# Tuning a minibinder for a mycobacterial transposase domain

The starting design is a 76-residue helical minibinder that lays its second helix against the helices of its target, a Mycobacterium protein containing a putative transposase helix-turn-helix domain.

Target sequence: MFRLRPTARQHVALAACVDSHRELYNAALQERRDAWAHSKTGINYGDQSAQLSEIRSMRPDQAQWSFSSQQAALRRLNKAFAGFFRRVKAGRTPGYPRFKGKARFDSVQWPKDGDGARWLPDQRRVYLQGIGQVKVHLHRQVQGRVKTIQV

Starting binder: NSFYENSSKSQLETVSIMLNKQLKKPEKAFKNKSVDKKKIKKLFKDLYKILESYKDTPIGKEKLKRIEEALKIIDQ

From that helix, binder Thr14, Val15, Ile17 and Met18 cover a patch around target Ala27 and Ile55, while binder Glu13 pairs with target Arg59. The first helix brings Phe3 and Tyr4 to target Gln30, and the third reaches target Asp34 and His38.

All structures and binding effects here are inferred by computation, not observed. Each mutant is built from and compared with the best design so far, called the reference. Mutations always refer to the binder.

## Q11E

Binder Gln11 rests against target Glu23 and makes a backbone hydrogen bond with it. Should Q11E be avoided?

No, it boosts predicted binding and becomes the reference. Glu11 stays against Glu23, forms a salt bridge with target Arg22 and hydrogen-bonds to target Asn26. These new polar contacts may outweigh the cost of bringing two acids together.

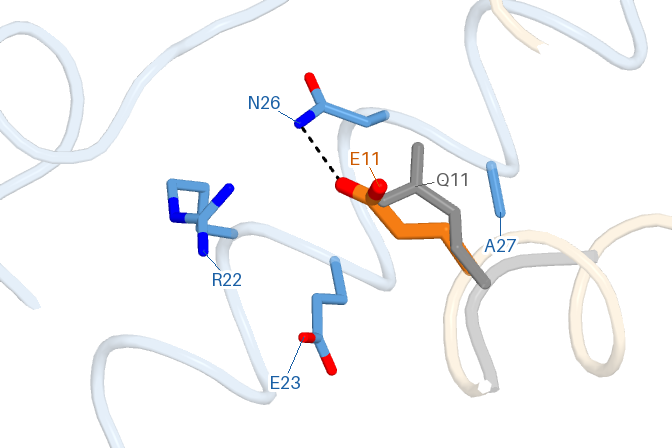
Q11E is shown with the old side chain gray, the new one orange, and target Arg22, Glu23, Asn26 and Ala27 blue. Throughout, dashed lines are the polar contacts of just the one model drawn; some don't hold up in repeat predictions, and the text doesn't count them.

## V15A/M18R/N20S

Binder Val15 and Met18 both touch target Ala27 and Glu31, with Met18 extending to Ala28 and Ile55. Binder Asn20 hydrogen-bonds to target Gln51 and Glu54. How is binding affected by V15A/M18R/N20S?

Very negatively, the prediction says, and the reference stays. No reliable pose emerges. Shrinking the valine and putting a charge on a largely nonpolar patch could both hurt, but the mutations cannot be separated.

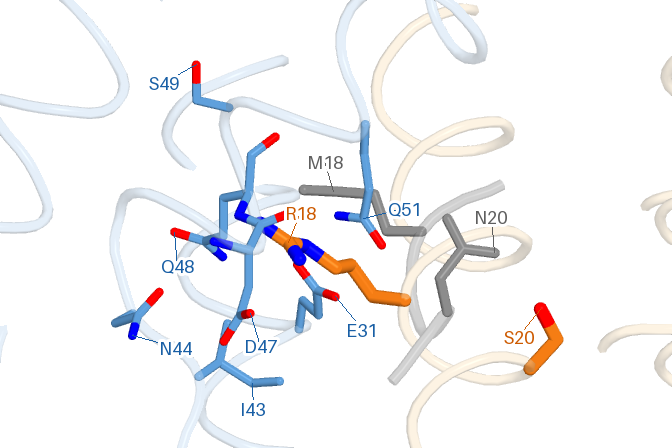
M18R and N20S are overlaid on the earlier pose, near target Glu31, Asp47, Gln48 and Gln51.

## S10G/K21H/K63D

Binder Ser10 hydrogen-bonds to target Glu23 and Arg59, while binder Lys21 and Lys63 form salt bridges with target Asp47 and Glu54, respectively. What is your verdict on S10G/K21H/K63D: tighter, looser or the same binding?

Tighter, as modelled, so all three are carried forward. The pose shifts: His21 lies against target Gln51 and Glu54, Gly10 only grazes its former partners, and Asp63 has no lasting contact. Binder Thr14 gains a hydrogen bond to target Glu23. The benefit may come from the new seating as a whole.

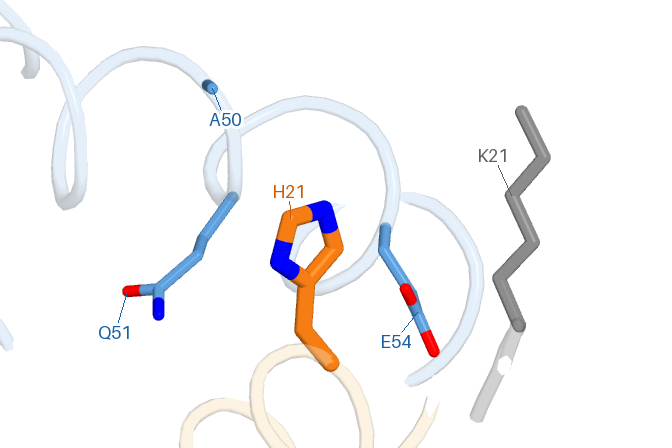
K21H appears with target Ala50, Gln51 and Glu54, the old binder laid onto the new pose.

## E13Q

Binder Glu13 forms a salt bridge with target Arg59. Is E13Q a help, a hindrance or neither?

A large hindrance to predicted binding, so glutamate stays. Gln13 hardly reaches Arg59. Glutamine has nearly the shape of glutamate without its charge, which suggests that attraction to the arginine matters.

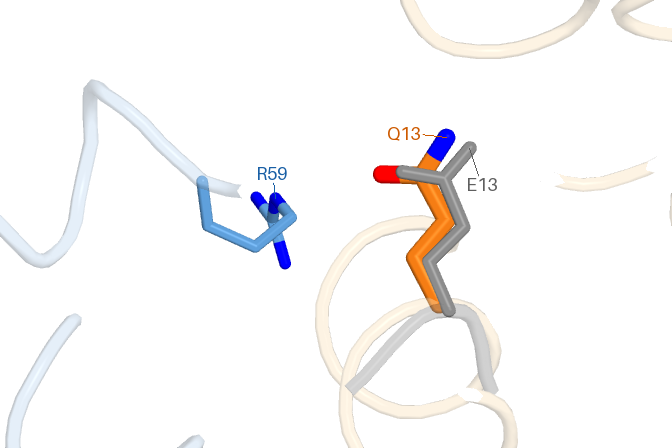
E13Q is shown beside target Arg59.

## Y4F/E11D/D46I

Binder Tyr4 hydrogen-bonds to target Gln30 and Asp34, binder Glu11 does so to target Asn26, and binder Asp46 touches target Ser39. True or false: Y4F/E11D/D46I changes binding very little?

False; computed binding deteriorates sharply, and the mutant is dropped. Phe4, lacking the hydroxyl, only brushes Gln30. The shorter Asp11 loses Asn26 and sits near the like charge of target Glu23, while Ile46 still touches Ser39. The changes at positions 4 and 11 are plausible causes, though neither is isolated.

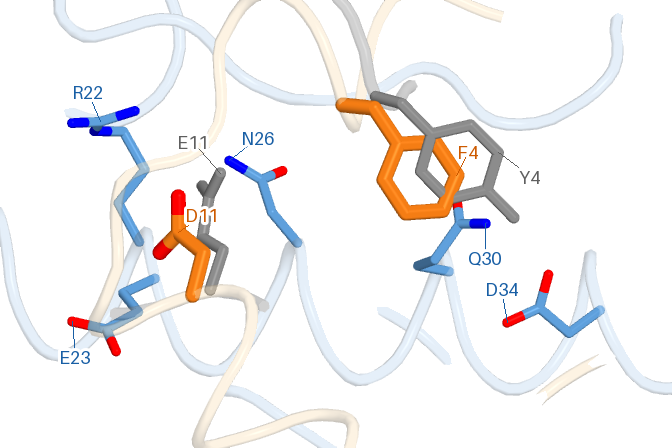
E11D and Y4F are shown with target Arg22, Glu23, Asn26, Gln30 and Asp34.

## F3N

Binder Phe3 nestles against target Gln30 and Phe99. Does F3N give the target a stronger partner than the reference?

No, a much weaker one by prediction, so the reference stands. Asn3 finds no steady contact, and binder Tyr4 loses its hydrogen bond to target Asp34. A small polar amide probably cannot replace the ring's nonpolar cover for Phe99.

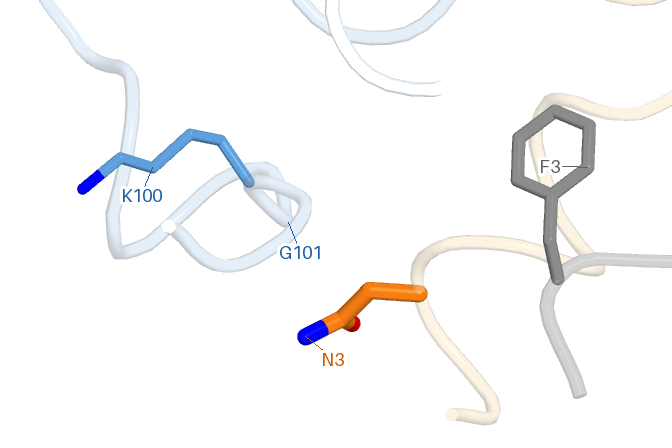
F3N appears with target Lys100 and Gly101, the old binder laid onto the new pose.

## G10I/E13M/I50M

Binder Gly10 skims target Glu23 and Arg59, binder Glu13 pairs with that arginine, and binder Ile50 leans on target Asp34 and His38. Should G10I/E13M/I50M be avoided?

Yes, predicted binding drops steeply, and the mutant cannot be placed with confidence. Losing the salt bridge is a likely contributor, given E13Q, and added bulk at position 10 may crowd the interface.

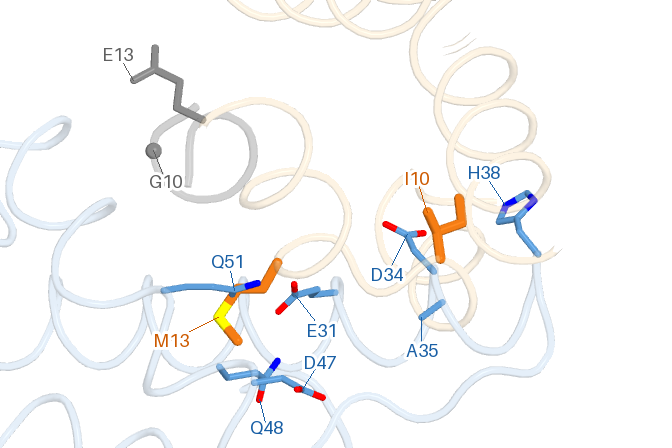
E13M and G10I are overlaid on the earlier pose, with target Glu31, Asp34, His38 and Gln51 among the residues drawn.

## I50D

Binder Ile50, on the third helix, sits against target Asp34 and His38. How is binding affected by I50D?

Negatively, by a wide computed margin, so isoleucine stays. There is no dependable pose to inspect, but aspartate would remove nonpolar bulk and set a negative charge beside Asp34.

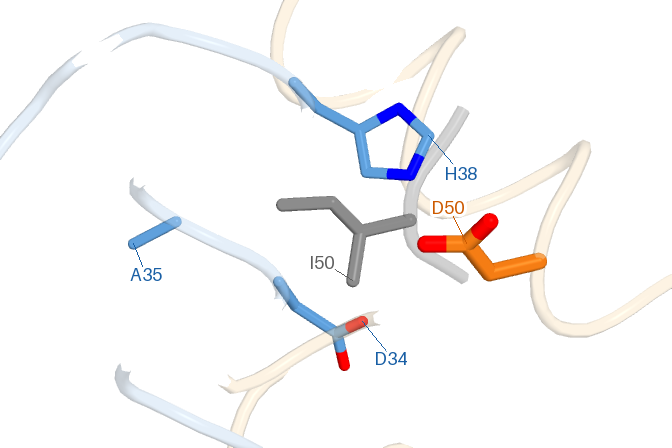
I50D is overlaid on the earlier pose, beside target Asp34, Ala35 and His38.

## Y54A

In the reference, binder Tyr54 hydrogen-bonds to target Asp34. Is binding with Y54A tighter, looser or the same?

Far looser in the prediction, with no convincing pose, and tyrosine is kept. Alanine can neither span the gap nor offer a hydroxyl. The ring might also support the binder's own fold, which this mutant cannot distinguish from its role at the interface.

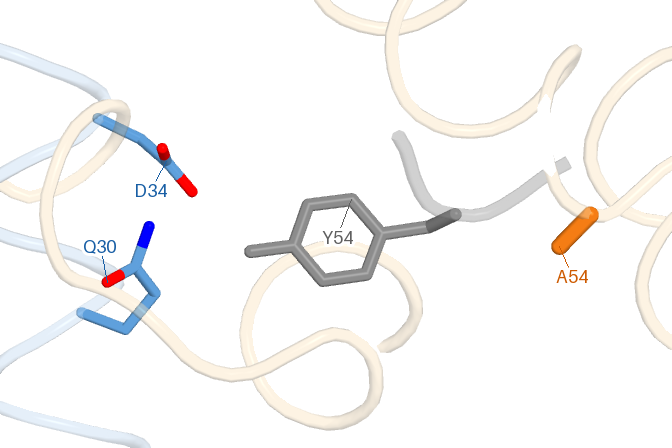
Y54A is overlaid on the earlier pose, with target Gln30 and Asp34.

## Y4K

Binder Tyr4 makes hydrogen bonds with target Gln30 and Asp34. Would you call Y4K a help, a hindrance or neither?

A serious hindrance, as computed, and it is discarded. Lysine could in principle pair with Asp34, yet Lys4 settles on nothing in the target. A flexible chain seems a poor substitute for a rigid ring that holds its polar group in place.

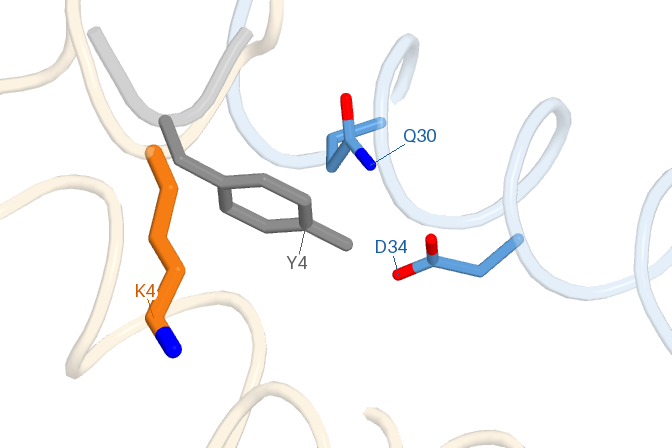
Y4K is shown with target Gln30 and Asp34.

## T14K

Binder Thr14 hydrogen-bonds to target Glu23 and Arg59 and fits against target Ala27 and Ile55. True or false: T14K makes little difference to binding?

False; modelled binding is far worse, and threonine stays. No trustworthy pose is found. Although Glu23 offers an opposite charge, lysine is probably too long and too charged for this snug, partly nonpolar site beside Arg59.

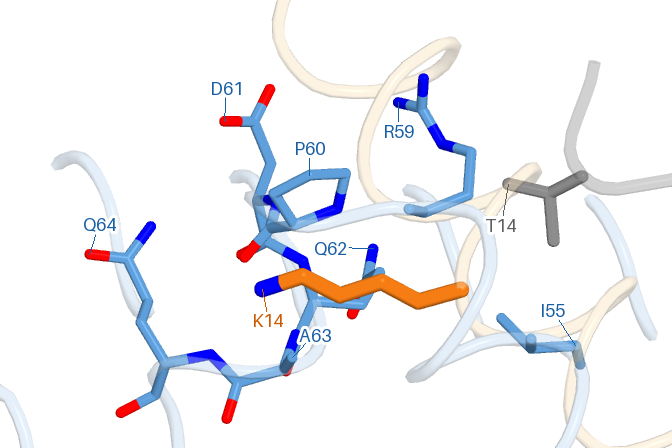
T14K is overlaid on the earlier pose, near target Ile55, Arg59 and Gln62.

## I17M

Binder Ile17 is cradled by target Glu54, Ile55, Met58 and Arg59. Does I17M offer the target a stronger partner?

No, it is predicted to be a far weaker one and is not kept. Met17 retains Met58 and Arg59 but loses Glu54 and Ile55. Both side chains are hydrophobic, so the branched shape of isoleucine appears to be what counts.

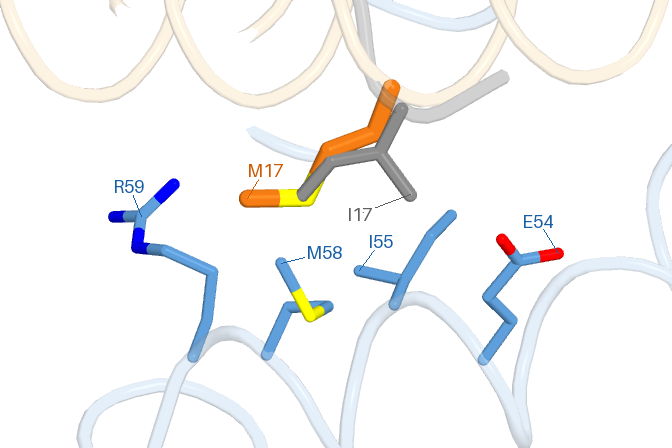
I17M is shown among target Glu54, Ile55, Met58 and Arg59.

## F3N/S7M/P26I

Binder Phe3 contacts target Gln30 and Phe99. Binder Ser7, in a loop, and Pro26, in the second helix, make no regular contact with the target. Should F3N/S7M/P26I be avoided?

No, expected binding improves, and this becomes the reference. Asn3 only brushes target Arg33 and Phe99, but Met7 now lies against Gln30 and Phe99. Binder Tyr4 loses its hydrogen bonds to the target, while binder Tyr54 gains one to Gln30.

Since F3N alone fares badly, Met7 plausibly takes over the job of Phe3. Ile26 stays off the target, but replacing a proline may steady the helix, so the credit could be shared.

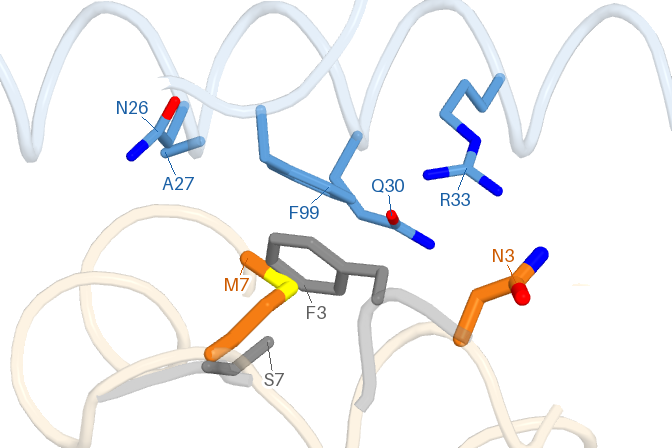
F3N and S7M are shown with target Asn26, Ala27, Gln30, Arg33 and Phe99.

## M7L/T14D/H21W

Binder Met7 covers target Gln30 and Phe99, binder Thr14 meets target Glu23, Ala27 and Ile55, and binder His21 touches target Gln51 and Glu54. How does M7L/T14D/H21W affect binding?

Very badly, by computation, leaving the reference unchanged. The pose is uncertain, so contacts cannot explain the loss. Asp14 might repel Glu23, or the bulky tryptophan might not fit.

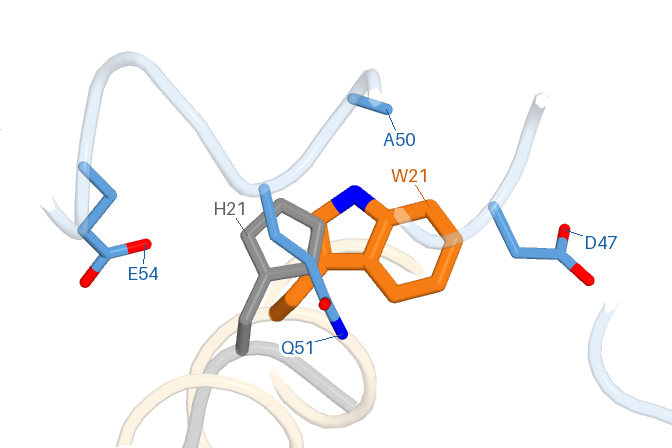
H21W is overlaid on the earlier pose, with target Asp47, Ala50, Gln51 and Glu54.

## E13H/T14I/Q22R

Binder Glu13 pairs with target Arg59, while binder Thr14 and Gln22 hydrogen-bond to target Glu23 and Glu31, respectively. What do you expect of E13H/T14I/Q22R: tighter, looser or the same binding?

About the same, as predicted, so the reference stays. His13 hydrogen-bonds to Arg59, Ile14 contacts target Glu23, Leu24, Ala27, Ile55 and Gln62, and the binder's new Arg22 makes only glancing contact. Broader packing at position 14 may offset the lost polar pairings.

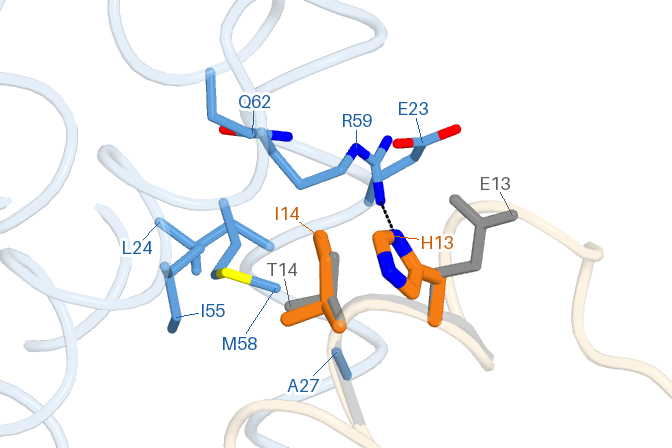
T14I and E13H are shown with target Glu23, Leu24, Ala27, Ile55 and Arg59.

## N20S/Q22D/I50E

Binder Asn20 now just grazes target Glu54, binder Gln22 hydrogen-bonds to target Glu31, and binder Ile50 rests on target Asp34 and His38. Is N20S/Q22D/I50E a help, a hindrance or neither?

A hindrance to modelled binding, and it is set aside. Ser20 has no steady partner. Asp22 hydrogen-bonds to target Gln51 but lies close to Glu31, and Glu50 hydrogen-bonds to target Ser39 while pressing against Asp34. Repulsion between acids may cost more than the new bonds return.

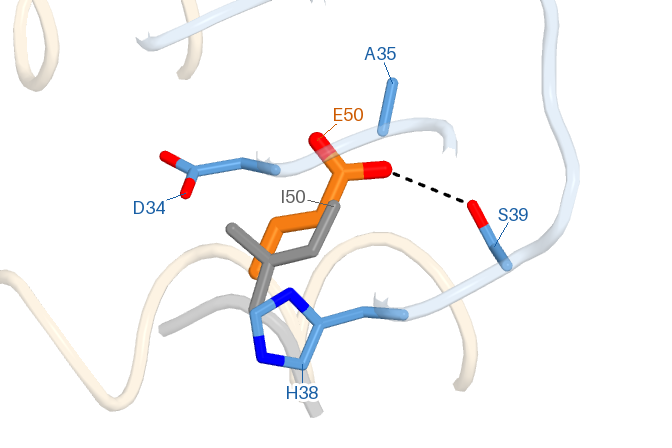
I50E is shown with target Asp34, Ala35, His38 and Ser39.

## E13D/V15D/H21R

Binder Glu13 engages target Arg59, binder Val15 sits on target Ala27 and Gln30, and binder His21 meets target Gln51 and Glu54. True or false: E13D/V15D/H21R leaves binding much as it is?

False; predicted binding falls a long way, and the reference holds. With no credible pose the cause is open, though burying a charge against Ala27 and shortening the reach to Arg59 are reasonable suspects.

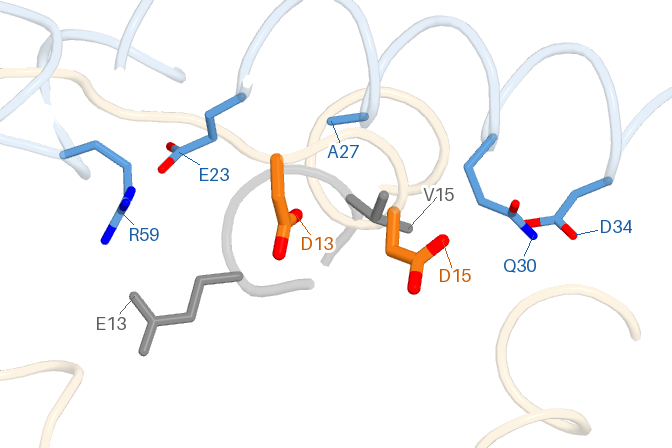
E13D and V15D are overlaid on the earlier pose, near target Ala27, Gln30 and Arg59.

## E11R/I17T/I50M

Binder Glu11 touches target Glu23 and hydrogen-bonds to Asn26. Binder Ile17 fits among target Glu54, Ile55, Met58 and Arg59, and binder Ile50 meets target Asp34 and His38. Does E11R/I17T/I50M make a stronger partner?

No, a much weaker one in the prediction, and it is dropped. Arg11 lies along target Asn26, Ala27 and Phe99 without the hydrogen bond, Thr17 loses Arg59, and Met50 adds target Ala35. Binder Tyr54 also loses its bond to target Gln30. These losses may add up, but no single mutation can be blamed.

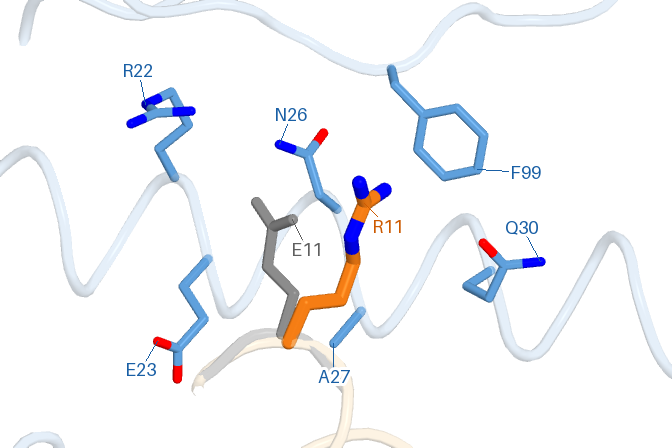
E11R is shown with target Arg22, Glu23, Asn26, Ala27, Gln30 and Phe99.

## The resulting design and what the target wants

The best design is F3N/S7M/S10G/Q11E/K21H/P26I/K63D. It is predicted to bind far better than the start, and its interface is modelled with confidence.

Final binder: NSNYENMSKGELETVSIMLNHQLKKIEKAFKNKSVDKKKIKKLFKDLYKILESYKDTPIGKEDLKRIEEALKIIDQ

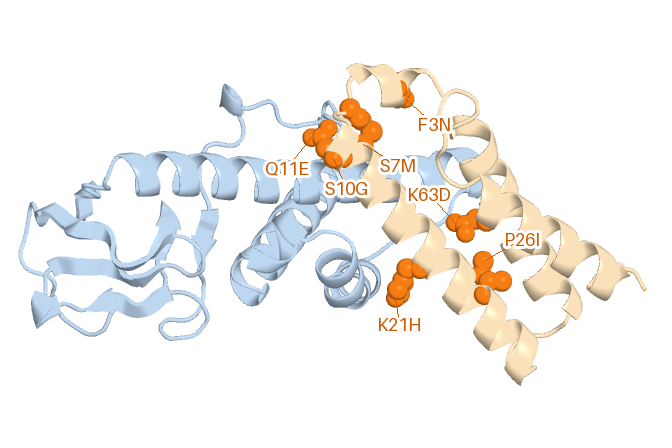
The whole final complex shows the target in pale blue, the binder in pale orange, and side chains that differ from the start as orange spheres.

The predictions favor an uncharged core on the binder's second helix, with Thr14, Val15, Ile17 and Met18 covering target Ala27, Ala28, Ile55 and Met58. Position 17 prefers isoleucine to methionine. Position 14 suits a compact branched residue: threonine, or isoleucine in the one combination tried.

Around that core, they favor binder Glu11 bonded to target Asn26 and binder Glu13 paired with target Arg59, although histidine at 13 is tolerated alongside other mutations. Further along, binder His21 meets target Gln51, binder Gln22 bonds to target Glu31, and binder Lys24 and Lys25 pair with target Glu54 and Asp47. None of these last contacts is tested alone.

On the flanks, the predictions favor a hydrophobic side chain on target Phe99, supplied from binder position 3 or 7. They also favor the binder's nonpolar Ile50 against target Asp34 and His38, and its Tyr54 bonded to target Gln30 and Asp34. Binder Tyr4 matters while it bonds to that same pair, but its role in the final design is less clear.

The predictions argue against charges in the core, new acids facing target Glu31 or Asp34, and removing an aromatic contact with nothing to replace it. Even conservative swaps such as E13Q and I17M carry a large predicted cost, so both charge and shape need to match the site.